# Side-chain substitutions in a minibinder against DinB

The target, damage-inducible protein DinB from Acidobacteriaceae (possibly one domain of it): MITISGNELQAWVDVVSQRWKDFIRAHPQVLTLPCDIRETQTVAQLLQHIVAVELRYAQRLAGVEETPYDSIPFDSAESIYHTHDQAMSVLSVVADRDDSFWDEWIQFATRSAGTMELPRHTVFVHLFMHSVRHYAQLATLVRQHGYPVDFAMDYIIMRPKNRPA

The starting design, an 82-residue minibinder: SEEVEELAEEVVEELEEMVEKGASVEEVLEYLEKFLEKNPEKAYDLASELYRILVKMPNAEQLKEAHKRLVRILMRRRDEQQ

In silico complex, binder last:
């Protein structure tokens, strides 16, 4: 059986997010670049989508009311990644719950595909895979507009190389 | 904001001192709750900034536990207020 640590997935995506925050802080004009990813028109809106899914899925996993999507700010690196930090804080609340919590099926409405029912552990993995997928799209988009992304996002590069004691 | 970041750093320094003097998770949480009651409009922003500082600290388990409990309290209060 192959297992993946949820704490390691969260740490990986958290590092990826901080690198993107630093990139946007260094190149704030990137926020206004056009984006043709379905329901977004600017890079700022794509970043809003990334962190809104992170927060709302974290809240869904925790069983609390989801923050309305349209209330989530996207005007700066600071406001965007403040939402990410909220999401990570909410996830940390449930991270230590037992297998019965994570194996429980939860029902939720999606914006695009109607109502879904999935185990919490599937929703948890999707949260992180969704962010990385969109960051891959973003990296290509900003490079094509002349902003090379010079930091790694690969999981194997970002893991500690030393074995824990 | 820069103001919230500075507040979070000051709060963490105080919490570290409390733990060095033997404060329990409950005592750390009580301090955090009182601080947020004085600054309720900054509660969520401060909690998020505290997360950012604490995740980088290798030996802060009591502080991390208190922070988790604080976030749980804030989420519950938000839901009760609709």
């Amino acid at each position: 059986m192959i297992t993946i640590s949820g704490n390691e997935l969260q740490a990986w995506v958290d590092v990826v997010s901080q690198r993107w925050k630093d990139f946007i802080r260094a190149h704030p004009q990137v926020l206004t670049l056009p984006c043709d990813i379905r329901e977004t028109q600017t890079v700022a809106q794509l970043l809003q989508h990334i962190v809104a899914v992170e927060l709302r899925y974290a809240q869904r996993l925790a069983g609390v009311e989801e923050t309305p999507y349209d209330s989530i700010p996207f005007d700066s690196a600071e406001s965007i990644y403040h939402t990410h930090d909220q999401a990570m804080s909410v996830l940390s609340v449930v991270a230590d719950r037992d297998d019965s919590f994570w194996d429980e099926w939860i029902q939720f409405a999606t914006r695009s595909a109607g109502t879904m029912e999935l185990p919490r552990h599937t929703v948890f993995v999707h949260l992180f895979m969704h962010s990385v997928r969109h960051y891959a799209q973003l990296a290509t988009l900003v490079r094509q507009h002349g902003y090379p992304v010079d930091f790694a996002m690969d999981y194997i590069i970002m893991r500690p190389k030393n074995r824990p004691a | 904001s820069e103001e919230v970041e500075e507040l979070a750093e000051e709060v963490v320094e105080e919490l570290e001192e409390m733990v060095e003097k033997g404060a329990s998770v409950e005592e750390v949480l009580e301090y955090l709750e009182k601080f947020l009651e004085k600054n309720p409009e900054k509660a969520y922003d401060l909690a998020s900034e505290l997360y950012r500082i604490l995740v980088k600290m290798p030996n802060a388990e009591q502080l991390k536990e208190a922070h988790k409990r604080l976030v749980r309290i804030l989420m519950r209060r938000r839901d009760e207020q609709q």

The site comprises a helical stretch of the target from His82 to Val93, helical Asp14 and Gln18, and loops containing Val64, Glu65 and Asp96. The binder meets it with its third and fourth helices. On helix 3, Asp45 hydrogen-bonds to target His82, Tyr51 lies against target Met88 and Ser89, and Arg52 forms salt bridges with target Asp14 and Asp85. Helix 4 runs across the target's valines toward the Glu65 loop.

Every structure and binding outcome described here is computed, not measured. Each trial modifies the best design so far, called the reference, and is compared with it.

## The end of helix 4

Trial 1 puts glutamine in place of binder Asp79, and predicted binding persists essentially unchanged. The aspartate touches target Val64 and Glu65 and hydrogen-bonds to the Glu65 backbone, with the two negative charges close together. Glutamine removes that charge pairing and keeps the hydrogen bond and the Val64 contact, but no longer rests against Glu65. The starting design remains the reference.

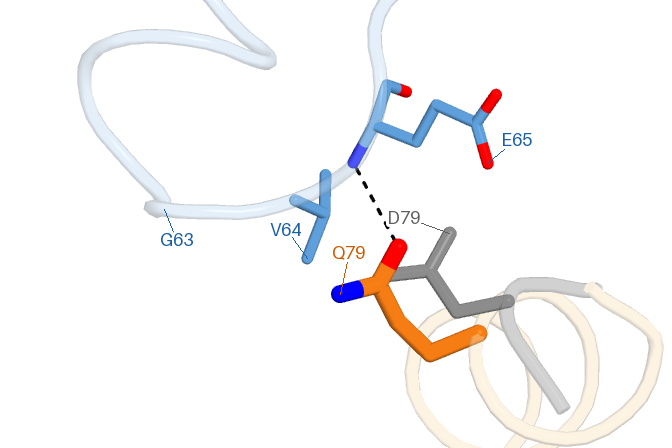
Glutamine in place of binder Asp79 near target Gly63, Val64 and Glu65, with the old side chain gray, the new one orange and target residues blue. In every panel, a dashed line is a polar contact in that particular model; the text follows the consensus of the predictions, so the two can differ.

Trial 2 places asparagine at the same position. Modelled with the target, this variant is seemingly no different as a binder and is not kept. Asparagine makes the same contacts as glutamine, and binder Arg78 gains a hydrogen bond to target Thr67. Since neither neutral amide helps, repulsion from Glu65 probably costs little here.

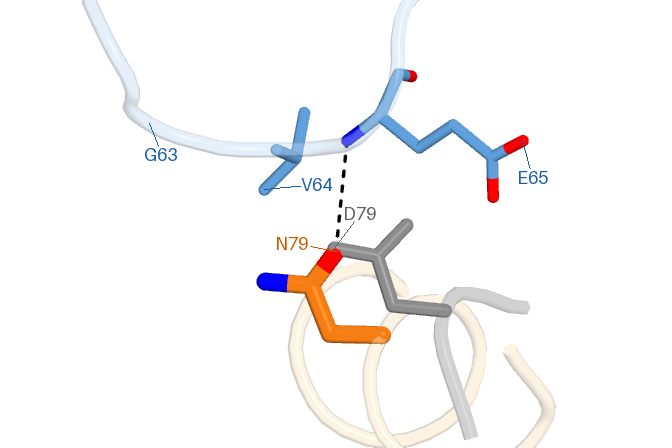
Asparagine in place of binder Asp79, with target Gly63, Val64 and Glu65.

## Helices 3 and 4 along the target's helical face

Trial 3 introduces methionine in place of binder Tyr44. Predicted affinity is improved, and the variant becomes the reference. Tyrosine only grazes target His82 and Gln86, whereas methionine settles against Gln86. A flexible, unbranched chain may fit this surface more easily than a rigid ring.

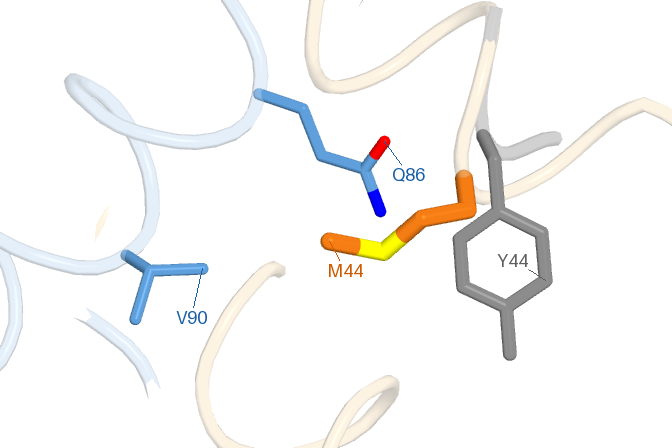
Methionine in place of binder Tyr44, with target Gln86 and Val90.

Trial 4, with glutamate in place of binder Arg72, gives a predicted gain of affinity and is carried forward. Both side chains contact target Val93, but glutamate also forms a salt bridge with target Arg97. The charge reversal likely helps by giving that arginine a complementary partner while preserving the nonpolar contact.

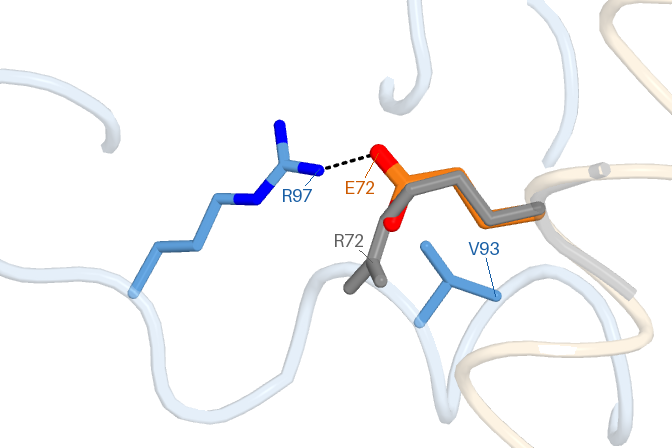
Glutamate in place of binder Arg72, with target Val93 and Arg97.

Trial 5 puts proline in place of binder Lys68. Predicted binding deteriorates sharply, and the substitution is dropped. Lysine lies against target Ser92 and pairs with target Asp96; with proline, the binder cannot be placed reliably on the target. Proline lacks both the charge and the backbone NH used in helical hydrogen bonding, so a lost salt bridge, a distorted helix 4 or both could be responsible.

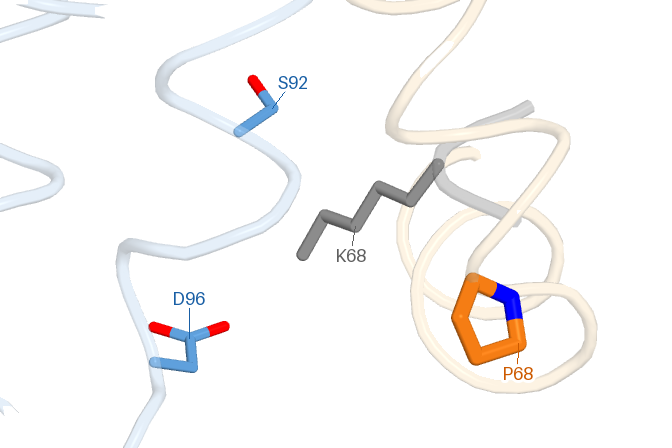
Proline in place of binder Lys68, overlaid on the reference pose, with target Ser92 and Asp96.

Trial 6 combines tryptophan in place of binder Asp45, glutamine in place of Glu49 and glutamate in place of Asp79. The modelled variant is seemingly a much weaker binder and is set aside. Tryptophan still touches target His82 but loses the aspartate's hydrogen bond. Gln49 removes a negative charge near target Asp85, yet neither it nor Glu79 holds a steady contact.

Elsewhere, binder Tyr51 gains contacts with target Asp14 and Ser92, while binder Arg52 leaves target Gln18 and binder Lys68 loses target Ser92 and Asp96. These changes suggest a shifted binding position, which cannot be attributed to any one substitution.

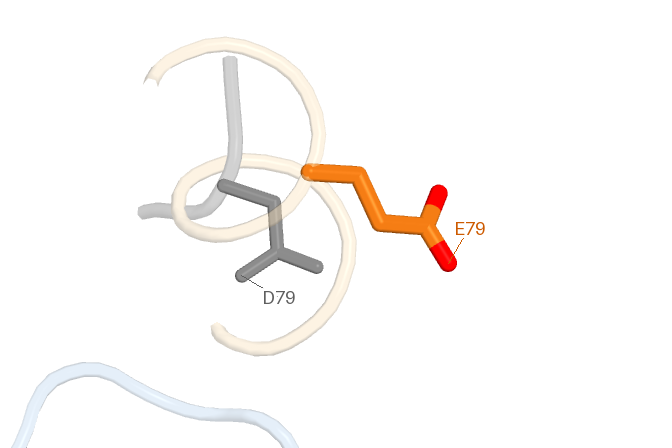
Glutamate in place of binder Asp79, with the earlier binder overlaid on the new pose and no target residue close enough to draw.

Trial 7 combines alanine in place of binder Ser48, leucine in place of Met75 and glutamine in place of Asp79. Predicted affinity is improved, and all three enter the reference. Alanine keeps serine's contacts with target Asp85 and Gln86. Leucine retains target Val64 and Val90 but gives up Val93, which binder Lys68 now touches. Gln79 behaves as in trial 1. Binder Met44 loses its contact with target Gln86, and binder Arg78 its hydrogen bond to the target Glu65 backbone.

The contacts offer no clear explanation. Alanine and leucine both suit helices and close nonpolar packing, and Gln79 alone made no difference earlier, but this trial cannot apportion the credit.

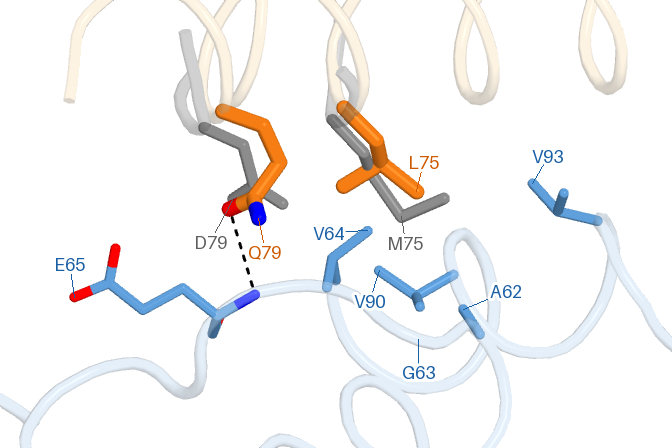
Leucine and glutamine in place of binder Met75 and Asp79, with target residues including Val64, Glu65, Val90 and Val93.

Trial 8, with serine in place of binder Glu49, yields a predicted gain of affinity and becomes the reference. Glutamate hydrogen-bonds to target His82 but sits near the negative charge of target Asp85. Serine makes only marginal contact with His82. Relief of repulsion plausibly outweighs the lost hydrogen bond. Glutamine also removed this charge in trial 6, but the accompanying substitutions obscure its effect.

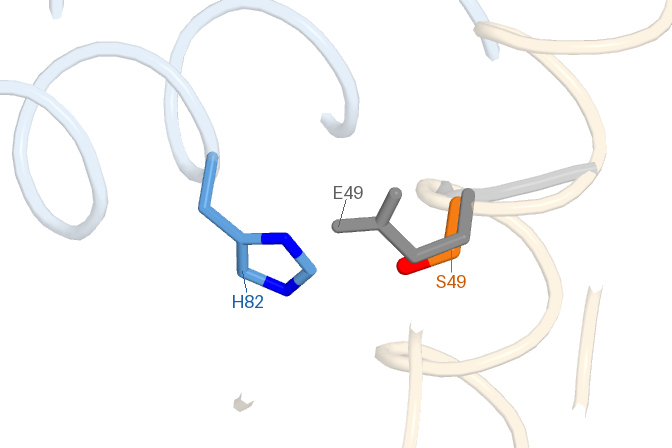
Serine in place of binder Glu49, with target His82.

## The margins of the helical interface

Trial 9 puts phenylalanine in place of binder Leu70. Predicted binding improves, and the substitution is retained. Neither side chain makes steady contact with the target, but binder Met44 regains target Gln86 and binder His67 now rests on target Ser89. The effect appears indirect, perhaps arising from the larger ring adjusting how the binder's helices pack.

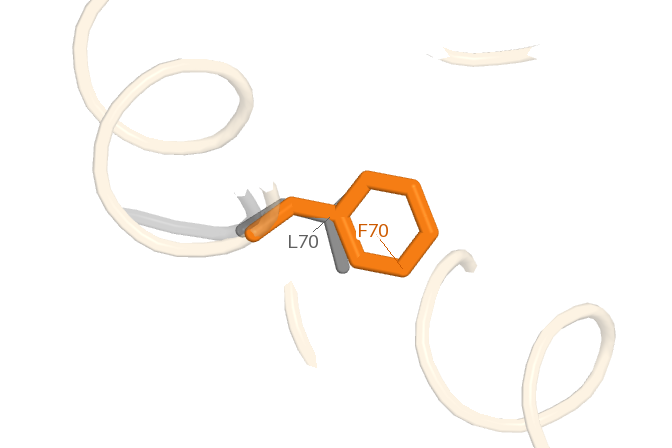
Phenylalanine in place of binder Leu70, with no target residue close enough to draw.

Trial 10 introduces alanine in place of binder Val55. The modelled variant seems no different as a binder, so valine stays. Valine only brushes target Asp14, and alanine has no consistent contact, suggesting that this peripheral position contributes little.

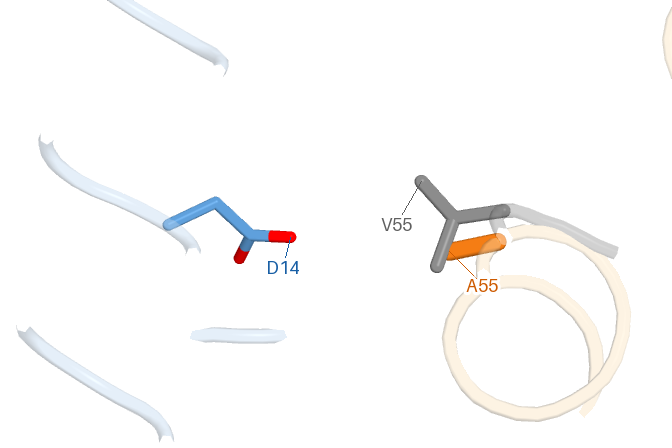
Alanine in place of binder Val55, with target Asp14.

Trial 11 places glutamate at binder Ala47. Predicted affinity is severely compromised, and alanine is kept. Alanine scarcely reaches target Ser89, whereas glutamate hydrogen-bonds to it. However, binder His67 and Val71 both lose Ser89, and binder Met44 loses target Gln86. The longer, charged side chain probably crowds this spot, gaining one bond at the expense of the surrounding packing.

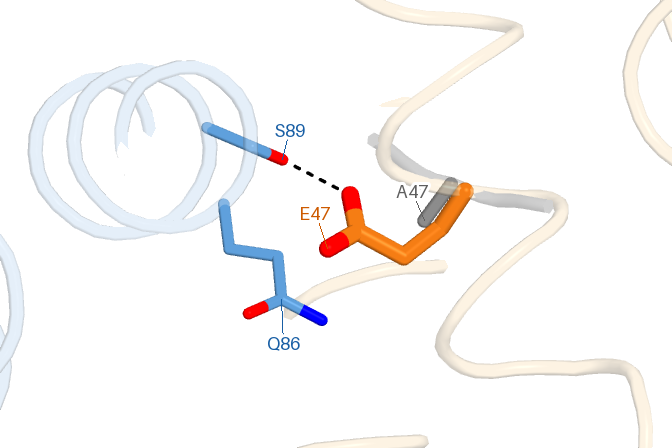
Glutamate in place of binder Ala47, with target Gln86 and Ser89.

## The binder's C-terminal region and the target's Val64–Glu65 loop

Trial 12, with valine in place of the binder's terminal Gln82, gives no appreciable change in predicted affinity and is not adopted. Both residues lie against target Glu65, so this contact does not appear to need a polar side chain.

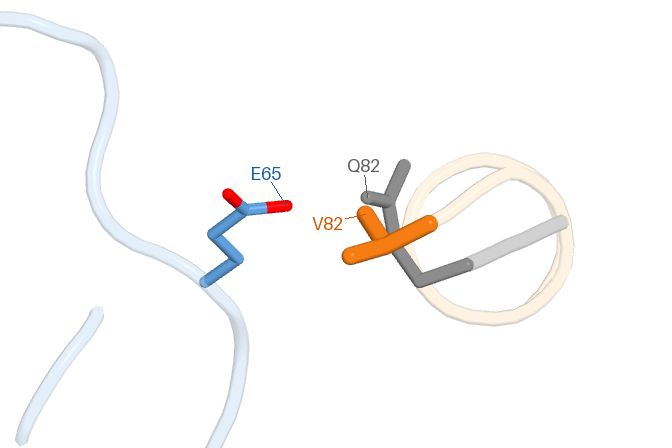
Valine in place of binder Gln82, with target Glu65.

Trial 13 puts lysine in place of binder Gln82. Predicted binding stays about level, and glutamine remains. Although lysine complements target Glu65 in charge, it makes only glancing contact and forms no salt bridge. The chain end may be too mobile to hold such a pair.

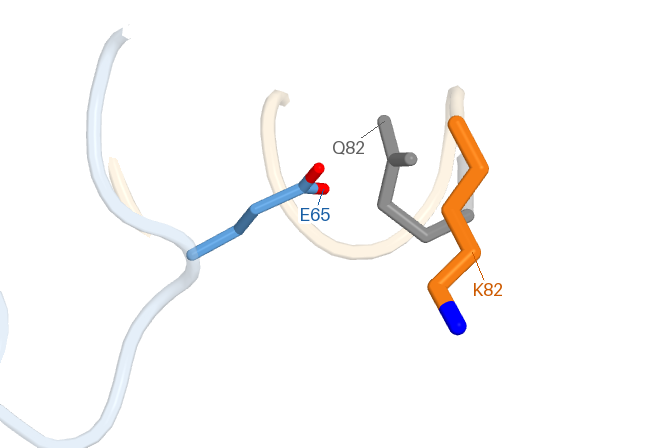
Lysine in place of binder Gln82, with target Glu65.

Trial 14 introduces lysine in place of binder Arg78. The modelled variant appears to bind about as well, and the reference stands. Arginine by now only skims target Gln59, Glu65, Glu66 and Thr67, and lysine skims all but Glu66. Binder Gln79 gains a hydrogen bond to the target Gly63 backbone, without evident benefit.

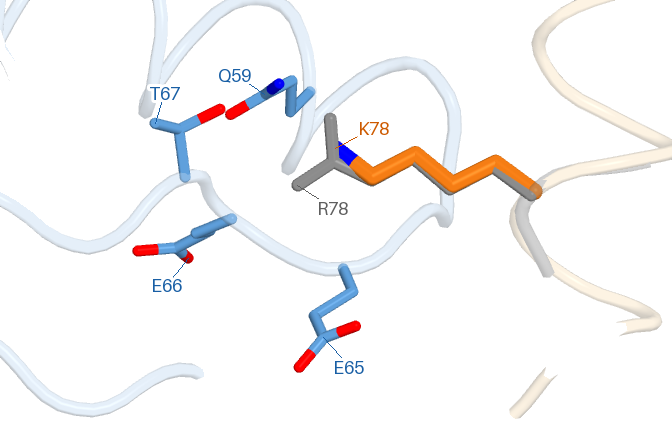
Lysine in place of binder Arg78, with target Gln59, Glu65, Glu66 and Thr67.

Trial 15 places leucine at binder Gln79. Predicted affinity is essentially unaltered, so glutamine is retained. In this reference, glutamine lightly touches target Gly63 and Val64, while leucine makes fuller contact with Val64. As with the earlier amides, changing the chemistry at this position alone seems to matter little.

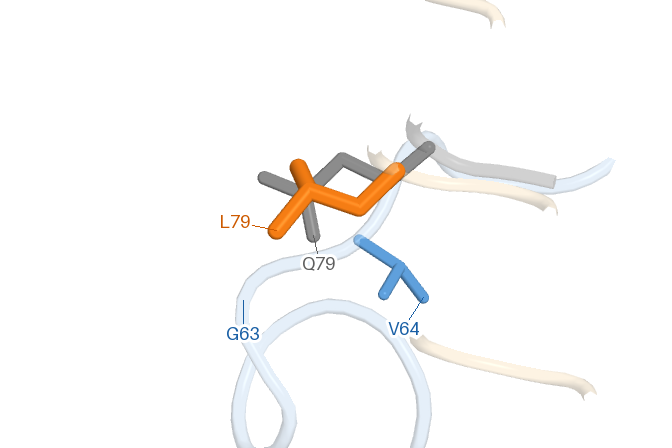
Leucine in place of binder Gln79, with target Gly63 and Val64.

Trial 16, with arginine in place of binder Leu75, brings a large predicted loss of affinity and is discarded. Leucine rests on target Val64 and Val90, whereas the arginine variant has no dependable bound arrangement. A bulky, charged group is likely hard to accommodate among these valines, where both methionine and leucine fit.

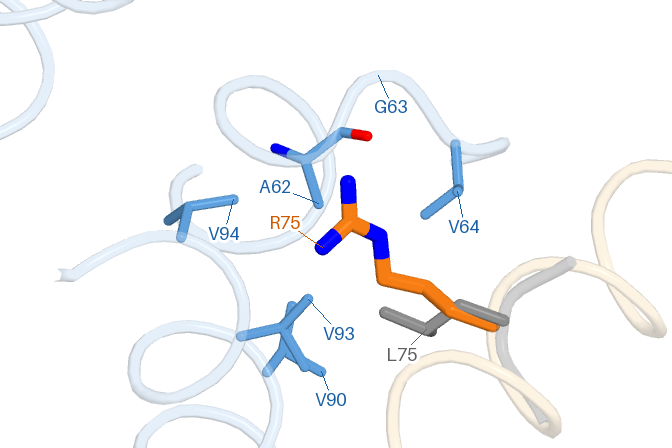
Arginine in place of binder Leu75, overlaid on the reference pose, with target residues including Val64, Val90 and Val93.

## The complete interface

The best design overall is the reference established in trial 9: SEEVEELAEEVVEELEEMVEKGASVEEVLEYLEKFLEKNPEKAMDLAASLYRILVKMPNAEQLKEAHKRFVEILLRRRQEQQ

It carries Met44, Ala48, Ser49, Phe70, Glu72, Leu75 and Gln79 as its substitutions. It is predicted to bind far better than the starting design, and its interface is modelled with confidence.

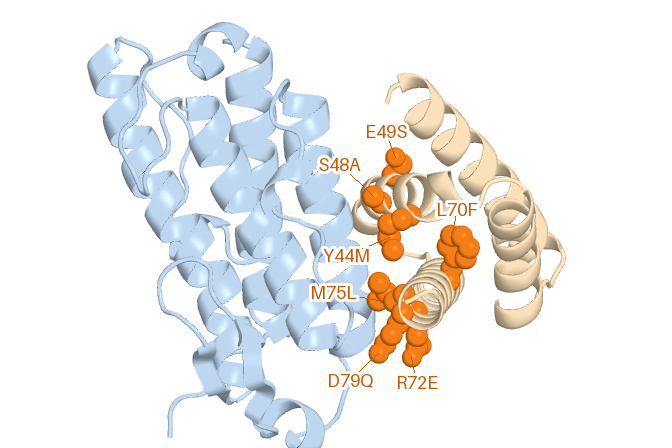
The whole final complex, with the target pale blue, the binder pale orange and side chains that differ from the start shown as orange spheres.

The predictions favor nonpolar packing flanked by complementary charges. On binder helix 4, Val71 and Leu75 cover target Val64, Val90 and Val93, while Lys68 and Glu72 pair with target Asp96 and Arg97. Phe70 seems to help indirectly, and binder His67 rests on target Ser89.

On binder helix 3, the favored pattern is a flexible methionine at 44 against target Gln86, small side chains at 47 and 48, and a small neutral one at 49 near target Asp85. Binder Asp45, Tyr51 and Arg52 keep their starting contacts, though none was tested alone.

The predictions argue against proline at binder position 68, glutamate at 47 and arginine at 75, and more generally against adding a polar bond that displaces neighboring contacts. Binder positions 55, 78, 79 and 82 tolerate the single substitutions tried but show no predicted gain from them.